Engineer: The target is a Glycomyces protein predicted to be a SnoaL-like aldol condensation-catalyzing enzyme.

Target sequence: MTTDKKQIIRTALAELFGSGGTDALEPYLKDDFTDRGPGIVASGKDEWLEAVRRIPAADMKIEIRLLLEDGDHVTMLSRRWLPWAGHWIAAADVWRFEGDRIAEHVEVFQPIPEDAAAPVPHSLMP

Starting minibinder: MKIRFNFEADLTKEELILFLKPIRKAFKELAEENEVELNLYNERTGRRVFLPVDEIEDYIKELKR

A model of the two together, with the target as the first chain:
Amino acid sequence: MTTDKKQIIRTALAELFGSGGTDALEPYLKDDFTDRGPGIVASGKDEWLEAVRRIPAADMKIEIRLLLEDGDHVTMLSRRWLPWAGHWIAAADVWRFEGDRIAEHVEVFQPIPEDAAAPVPHSLMP
Amino acid sequence: MKIRFNFEADLTKEELILFLKPIRKAFKELAEENEVELNLYNERTGRRVFLPVDEIEDYIKELKR
């Protein structure tokens, strides 16, 4: 069966930033999944699942500006509303898949004022 | 138009390569109608790099050495 890696990511993010849950994502994480980013640094799926509980993701917002699949990788450019900071940030994320499971995720970010949001054209969103 | 991403990261060399390879492709799509550049500060190394899209591939090669 063909794996739609972008849909896995969209569904996972909708749950995470909706209810804060990770049920949609969990079966797609490899046991040795690693995450490196400003909010979570984790070695192993269980460590990641524990760490994500400390992120108030249900109070955040995400605006996906670009989501691209290239082979085993999914790349995202997005804006994130951080309620504790009272402003938006821009973020870039890469997920690397092995088969239909996610092996690695890296995230980088920049603070951006709301009126200086990254100008990613909407037409780049599939 | 001119688009500059001023990213902050904390990545090992291998994680930075993992990030840069696919992000370069996303930036090349943006660069069809824009001038796109990356200004990246990596806390892991304390280094800042300025990379027009055309230079990202060469930087990846440098990291792999």

Analyst: All structures and binding outcomes here are computed predictions, not measurements.

Engineer: The first candidate changes binder Glu8 to Ile. Glu8 pairs its backbone with target Phe109. Stronger binder or weaker?

Analyst: Stronger, as predicted, so it becomes the current lead. Ile8 keeps the pairing and adds packing against target Phe109 and Pro111. A branched, nonpolar side chain probably suits both the strand and those rings.

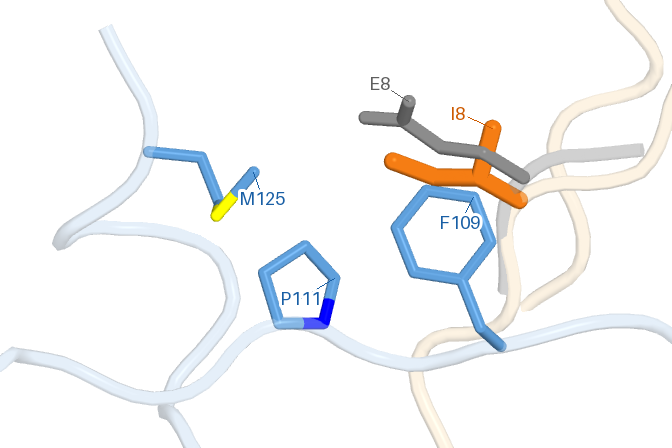
Glu8 to Ile beside target Phe109 and Pro111, with the old side chain gray, the new one orange and target residues blue. Here and below, any dashes link polar atoms that lie close in one sampled model; a bond that most other predictions lack is treated as absent in the text.

Engineer: How do you rate Lys25 to Pro? This helix lysine forms a salt bridge with target Asp70.

Analyst: Very harmful, in the model. Pro25 only grazes target Leu68 and Asp70. Losing the bridge while putting proline in a helix may be costly in this particular sequence.

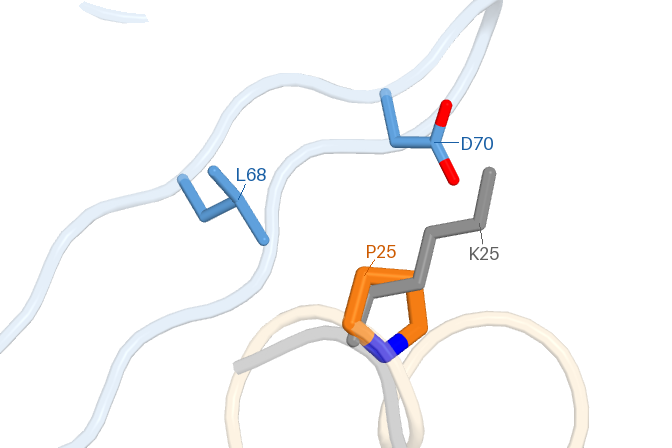
Lys25 to Pro near target Leu68 and Asp70.

Engineer: Do Phe7 to Leu, Glu15 to Asp, Lys25 to Arg and Arg44 to Gln help? On the target, Phe7 contacts Ala92, Val108, Phe109 and Gln110, Glu15 and Lys25 form salt bridges with Arg36 and Asp70, and Arg44 sits near the like-charged Arg36.

Analyst: No, predicted binding is far worse, with no reliable placement of the binder. Losing the aromatic ring or shortening the acid could be responsible, but neither is isolated.

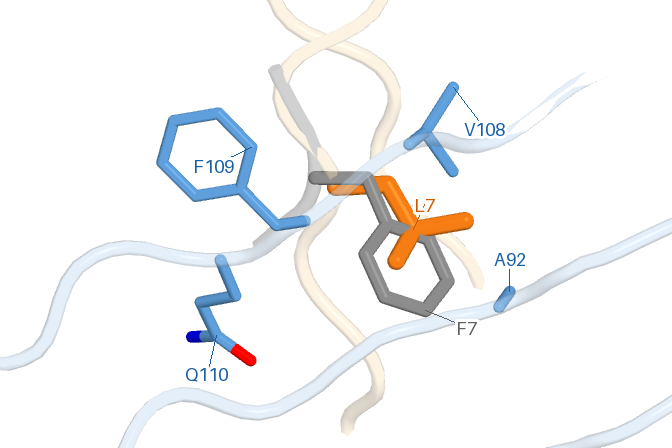
Phe7 to Leu among target Ala92, Val108, Phe109 and Gln110.

Engineer: Stronger or weaker with Phe7 to Ile and Ile23 to Tyr? Phe7 fills that same patch, while Ile23 brushes target Thr75, Leu77 and Ala92.

Analyst: Much weaker by prediction, and the binding arrangement is uncertain. Isoleucine may underfill the patch, or tyrosine may crowd the interface.

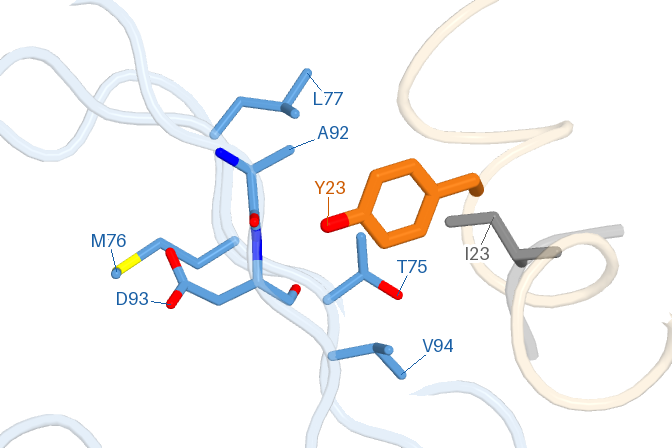
Ile23 to Tyr near target Thr75, Leu77 and Ala92.

Engineer: Rate Pro22 to Gly with Lys64 to Glu. Pro22 rests on target His73 and Val94, and Lys64 has no lasting target contact.

Analyst: Beneficial, the model says, and this becomes the current lead. The Gly22 backbone hydrogen-bonds to target Thr75, and binder Ile3 and Phe5 reach target Pro121 and Pro119, although Lys25 loses its salt bridge. Glycine may let the helix settle closer. Glu64 makes no steady contact, but the mutations aren't tested separately.

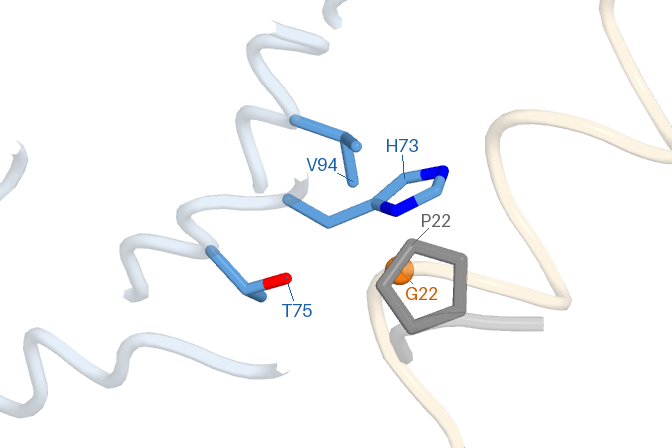
Pro22 to Gly beside target His73, Thr75 and Val94.

Engineer: Does Phe7 to Gln alone improve binding? The ring still lies across target Ala92, Val108, Phe109 and Gln110.

Analyst: No, computed binding drops sharply, and no dependable complex emerges. This isolates position 7: the largely nonpolar patch apparently needs the ring, which also fits the leucine and isoleucine results.

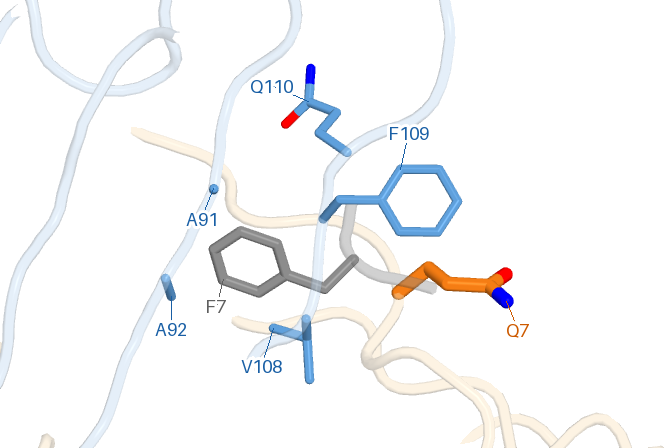
Phe7 to Gln, overlaid on the earlier design's pose, near target Ala92, Val108 and Phe109.

Engineer: Is Leu18 to Glu with Lys25 to Pro stronger or weaker? Leu18 touches target Val94, Arg96, Glu104 and Val106, and Lys25 lies against target Leu68 and Asp70.

Analyst: Neither; predicted binding is about equal, so the current lead stays. Glu18 gains a salt bridge to target Arg96 and a hydrogen bond to His73, perhaps offset by repulsion from Glu104 and lost nonpolar packing. Pro25 keeps the lysine's neighbors, and this time there is no bridge to lose.

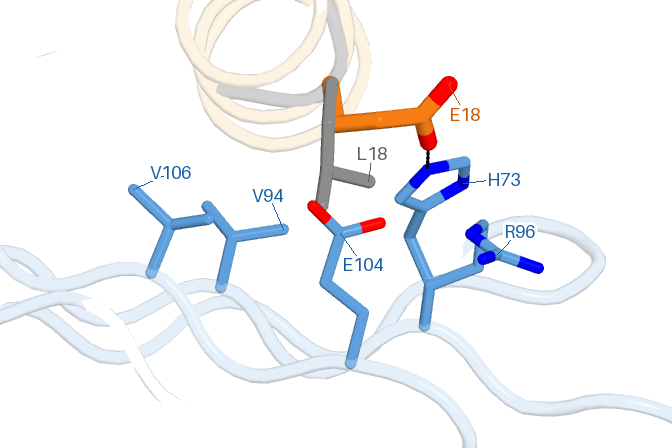
Leu18 to Glu among target His73, Arg96 and Glu104.

Engineer: How does Leu18 to Glu rate when paired with Glu37 to Val? Leu18 has those same contacts, and Glu37 has no steady ones.

Analyst: Very harmful in the prediction, leaving the binder's position unresolved. Glu18 is tolerated alongside Pro25, so Val37 or the different combination may be responsible. The contacts don't explain it.

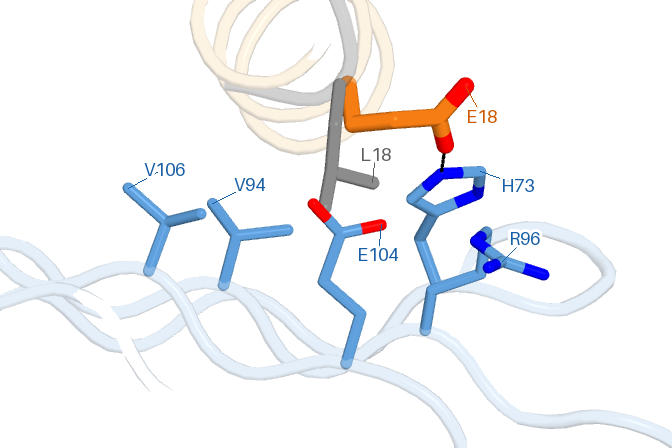
Leu18 to Glu near target Val94, Arg96, Glu104 and Val106.

Engineer: Do Phe5 to Leu, Gly22 to Ile, Ala26 to Ser and Leu30 to Ile help? On the target, Phe5 touches Leu77, Pro119 and Val120, Gly22 bonds to Thr75, Ala26 meets Leu66, and Leu30 meets Leu124.

Analyst: No, modelled binding is far worse, without a trustworthy placement. Isoleucine could obstruct the close approach at position 22, though any of these mutations may contribute.

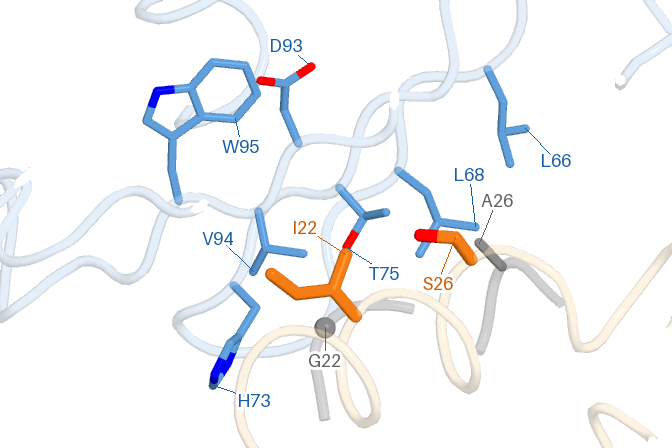
Gly22 to Ile and Ala26 to Ser, overlaid on the earlier design's pose, near target Leu66, His73 and Thr75.

Engineer: Stronger or weaker with Gly22 to His and Asn34 to Ser? Gly22 has its backbone bond to target Thr75, and Asn34 has no stable target contact.

Analyst: Predicted to be much weaker, again with no clear binding arrangement. Ser34 can't be excluded, but both bulky replacements for Gly22 suggest there is little room there.

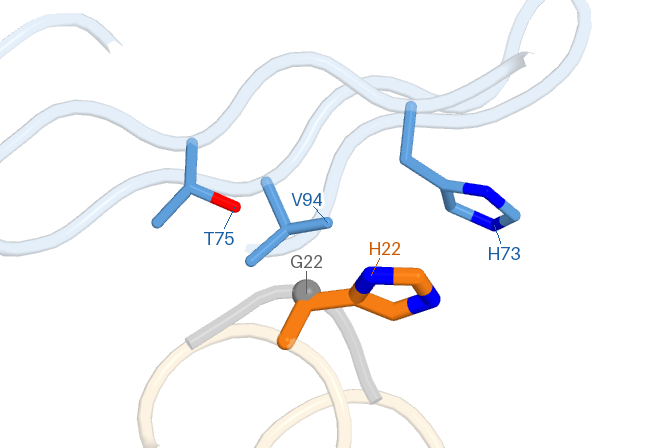
Gly22 to His beside target His73, Thr75 and Val94.

Engineer: Rate Ile3 to Leu, Lys25 to Pro, Glu29 to Lys and Glu43 to Arg. On the target, Ile3 touches Pro121, Lys25 touches Leu68 and Asp70, and Glu29 skims Leu68. Glu43 holds no contact.

Analyst: Beneficial by prediction, and all four carry into the current lead. Leu3 keeps target Pro121, Pro25 rests on Asp70, and Lys29 packs against Leu66, while Arg43 makes no steady contact. Binder Leu11 also regains target Arg36. Lysine's long chain may suit the leucine surface, but no single mutation earns the credit. Proline at 25 seems to depend on context.

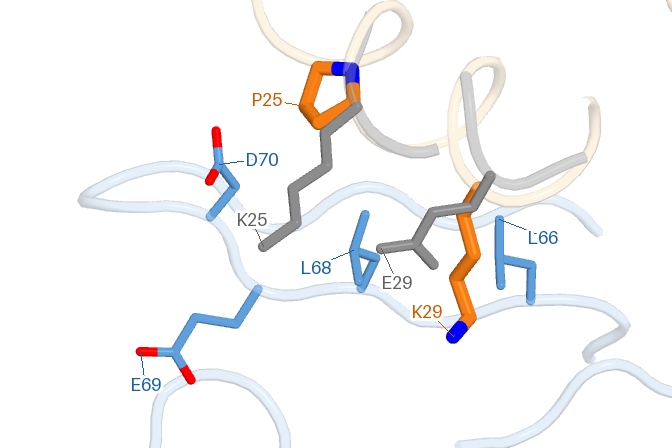
Lys25 to Pro and Glu29 to Lys near target Leu66, Leu68 and Asp70.

Engineer: Does binding improve with Leu3 to Ile, Pro25 to Lys, Ala26 to Lys and Glu37 to Val? The first three touch target Pro121, Asp70 and Thr75 respectively, and Glu37 has no steady partner.

Analyst: No, it is predicted to fall steeply. Both lysines find target contacts around Leu68, yet Ile3 loses Pro121 and binder Phe7 loses target Phe109. Bulk at 26 may shift the binder, and Val37 is again a suspect.

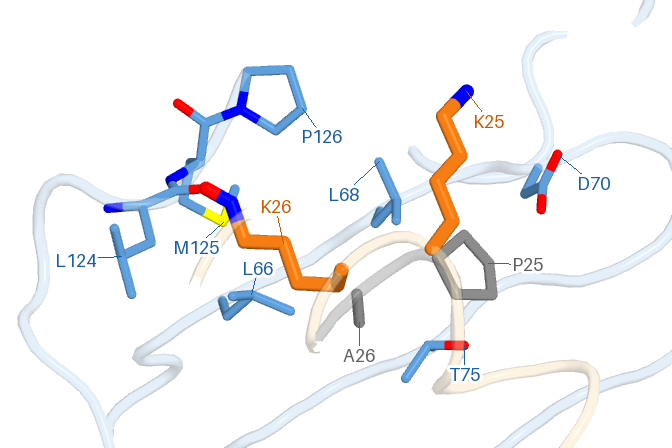
Ala26 to Lys and Pro25 to Lys near target Leu66, Leu68, Asp70 and Thr75.

Engineer: Stronger or weaker with Leu3 to Ile, Pro25 to Lys, Ala26 to Gly and Lys29 to Glu? They currently touch target Pro121, Asp70, Thr75 and Leu66, in that order.

Analyst: Weaker, in the model. Lys25 contacts target Leu68 and Asp70, but Gly26 and Glu29 only graze Leu68, and the binder's first strand loses packing on target Pro119 and Pro121. Undoing much of the previous gain and removing alanine's methyl could both matter.

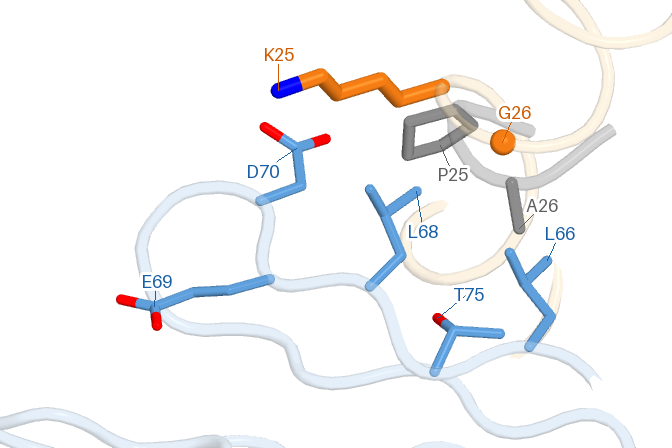
Pro25 to Lys and Ala26 to Gly near target Leu68, Asp70 and Thr75.

Engineer: How would you rate Leu11 to Ile with Leu18 to Met? Leu11 touches target Arg36 and Val106, and Leu18 spans target Val94, Arg96, Glu104 and Val106.

Analyst: Most likely neutral, as computed, so neither is kept. Met18 keeps those partners and adds target His73, while Ile11 loses Val106. Similar nonpolar side chains probably trade contacts without a net gain.

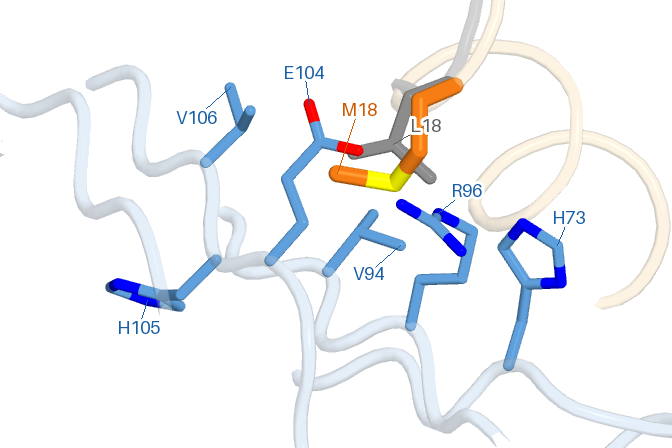
Leu18 to Met among target His73, Val94, Arg96, Glu104 and Val106.

Engineer: Do Ile8 to Thr and Lys21 to Gln help? Ile8 pairs with and leans on target Phe109, and Lys21 brushes target His73.

Analyst: No, predicted binding stays about the same, and the current lead stands. Both positions keep their contacts, though the binder's N-terminal end loses target Pro119 and Pro121. Threonine branches like isoleucine, so shape may matter more than hydrophobicity at 8.

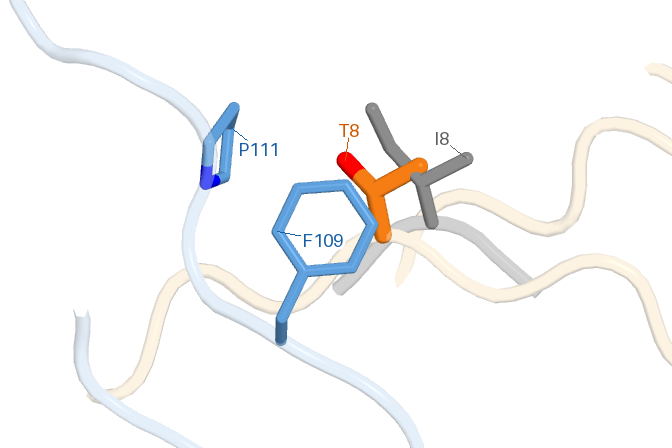
Ile8 to Thr beside target Phe109 and Pro111.

Engineer: Stronger or weaker with Leu3 to Trp, Ala9 to Ser, Ala26 to Asp and Leu30 to Phe? These touch target Pro121, Val108, Thr75 and Leu124 respectively.

Analyst: Far weaker by prediction, with no credible docked arrangement. Larger rings may crowd the target's loop, and polar groups may suit the alanine sites poorly, but the effects can't be separated.

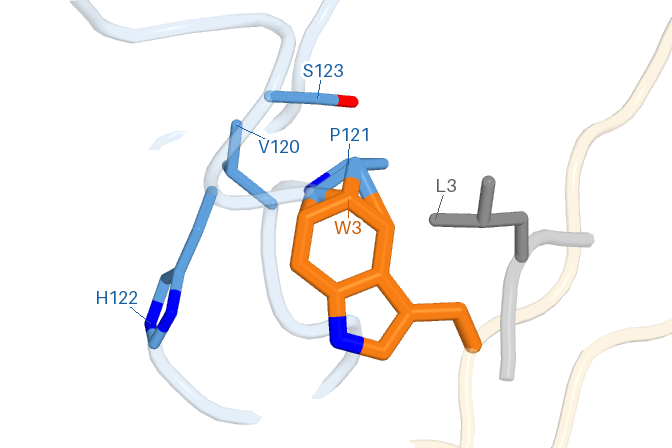
Leu3 to Trp near target Val120, Pro121 and His122.

Engineer: Which design is best overall?

Analyst: The one combining Ile3 to Leu, Glu8 to Ile, Pro22 to Gly, Lys25 to Pro, Glu29 to Lys, Glu43 to Arg and Lys64 to Glu. It is predicted to bind far better than the start, with a confidently modelled interface.

Final sequence: MKLRFNFIADLTKEELILFLKGIRPAFKKLAEENEVELNLYNRRTGRRVFLPVDEIEDYIKELER

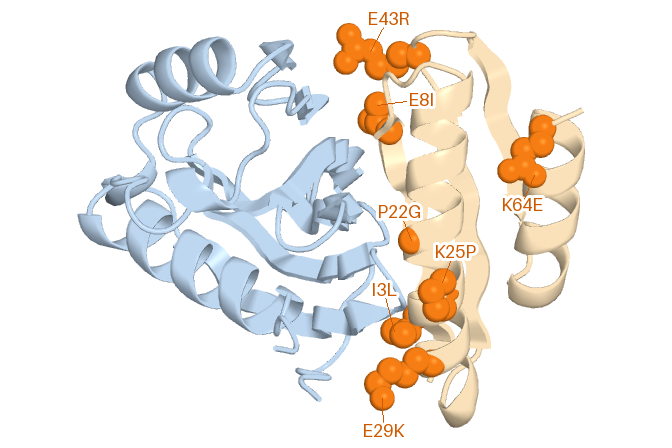
The final complex, with the target pale blue, the binder pale orange and side chains that differ from the start as orange spheres.

Engineer: What does this target want from a binder?

Analyst: The predictions favor a strand paired with target Phe109, with phenylalanine at binder position 7 and a branched side chain at 8. Beside it, binder Phe19 and a leucine or methionine at 18 cover target Val94 and Val106, while binder Glu15 forms a salt bridge with target Arg36. Glycine at 22 and alanine at 26 appear to fit best against target Thr75. Binder Lys29 meets target Leu66, and nonpolar residues at 3, 5 and 30 reach the target loop from Pro119 to Leu124.

The predictions argue most clearly against replacing binder Phe7. Bulk at 22, substitutions at 26 and valine at 37 also look unfavorable, though each appears only in combination. Proline at 25 is tolerated only in candidates that already carry Gly22.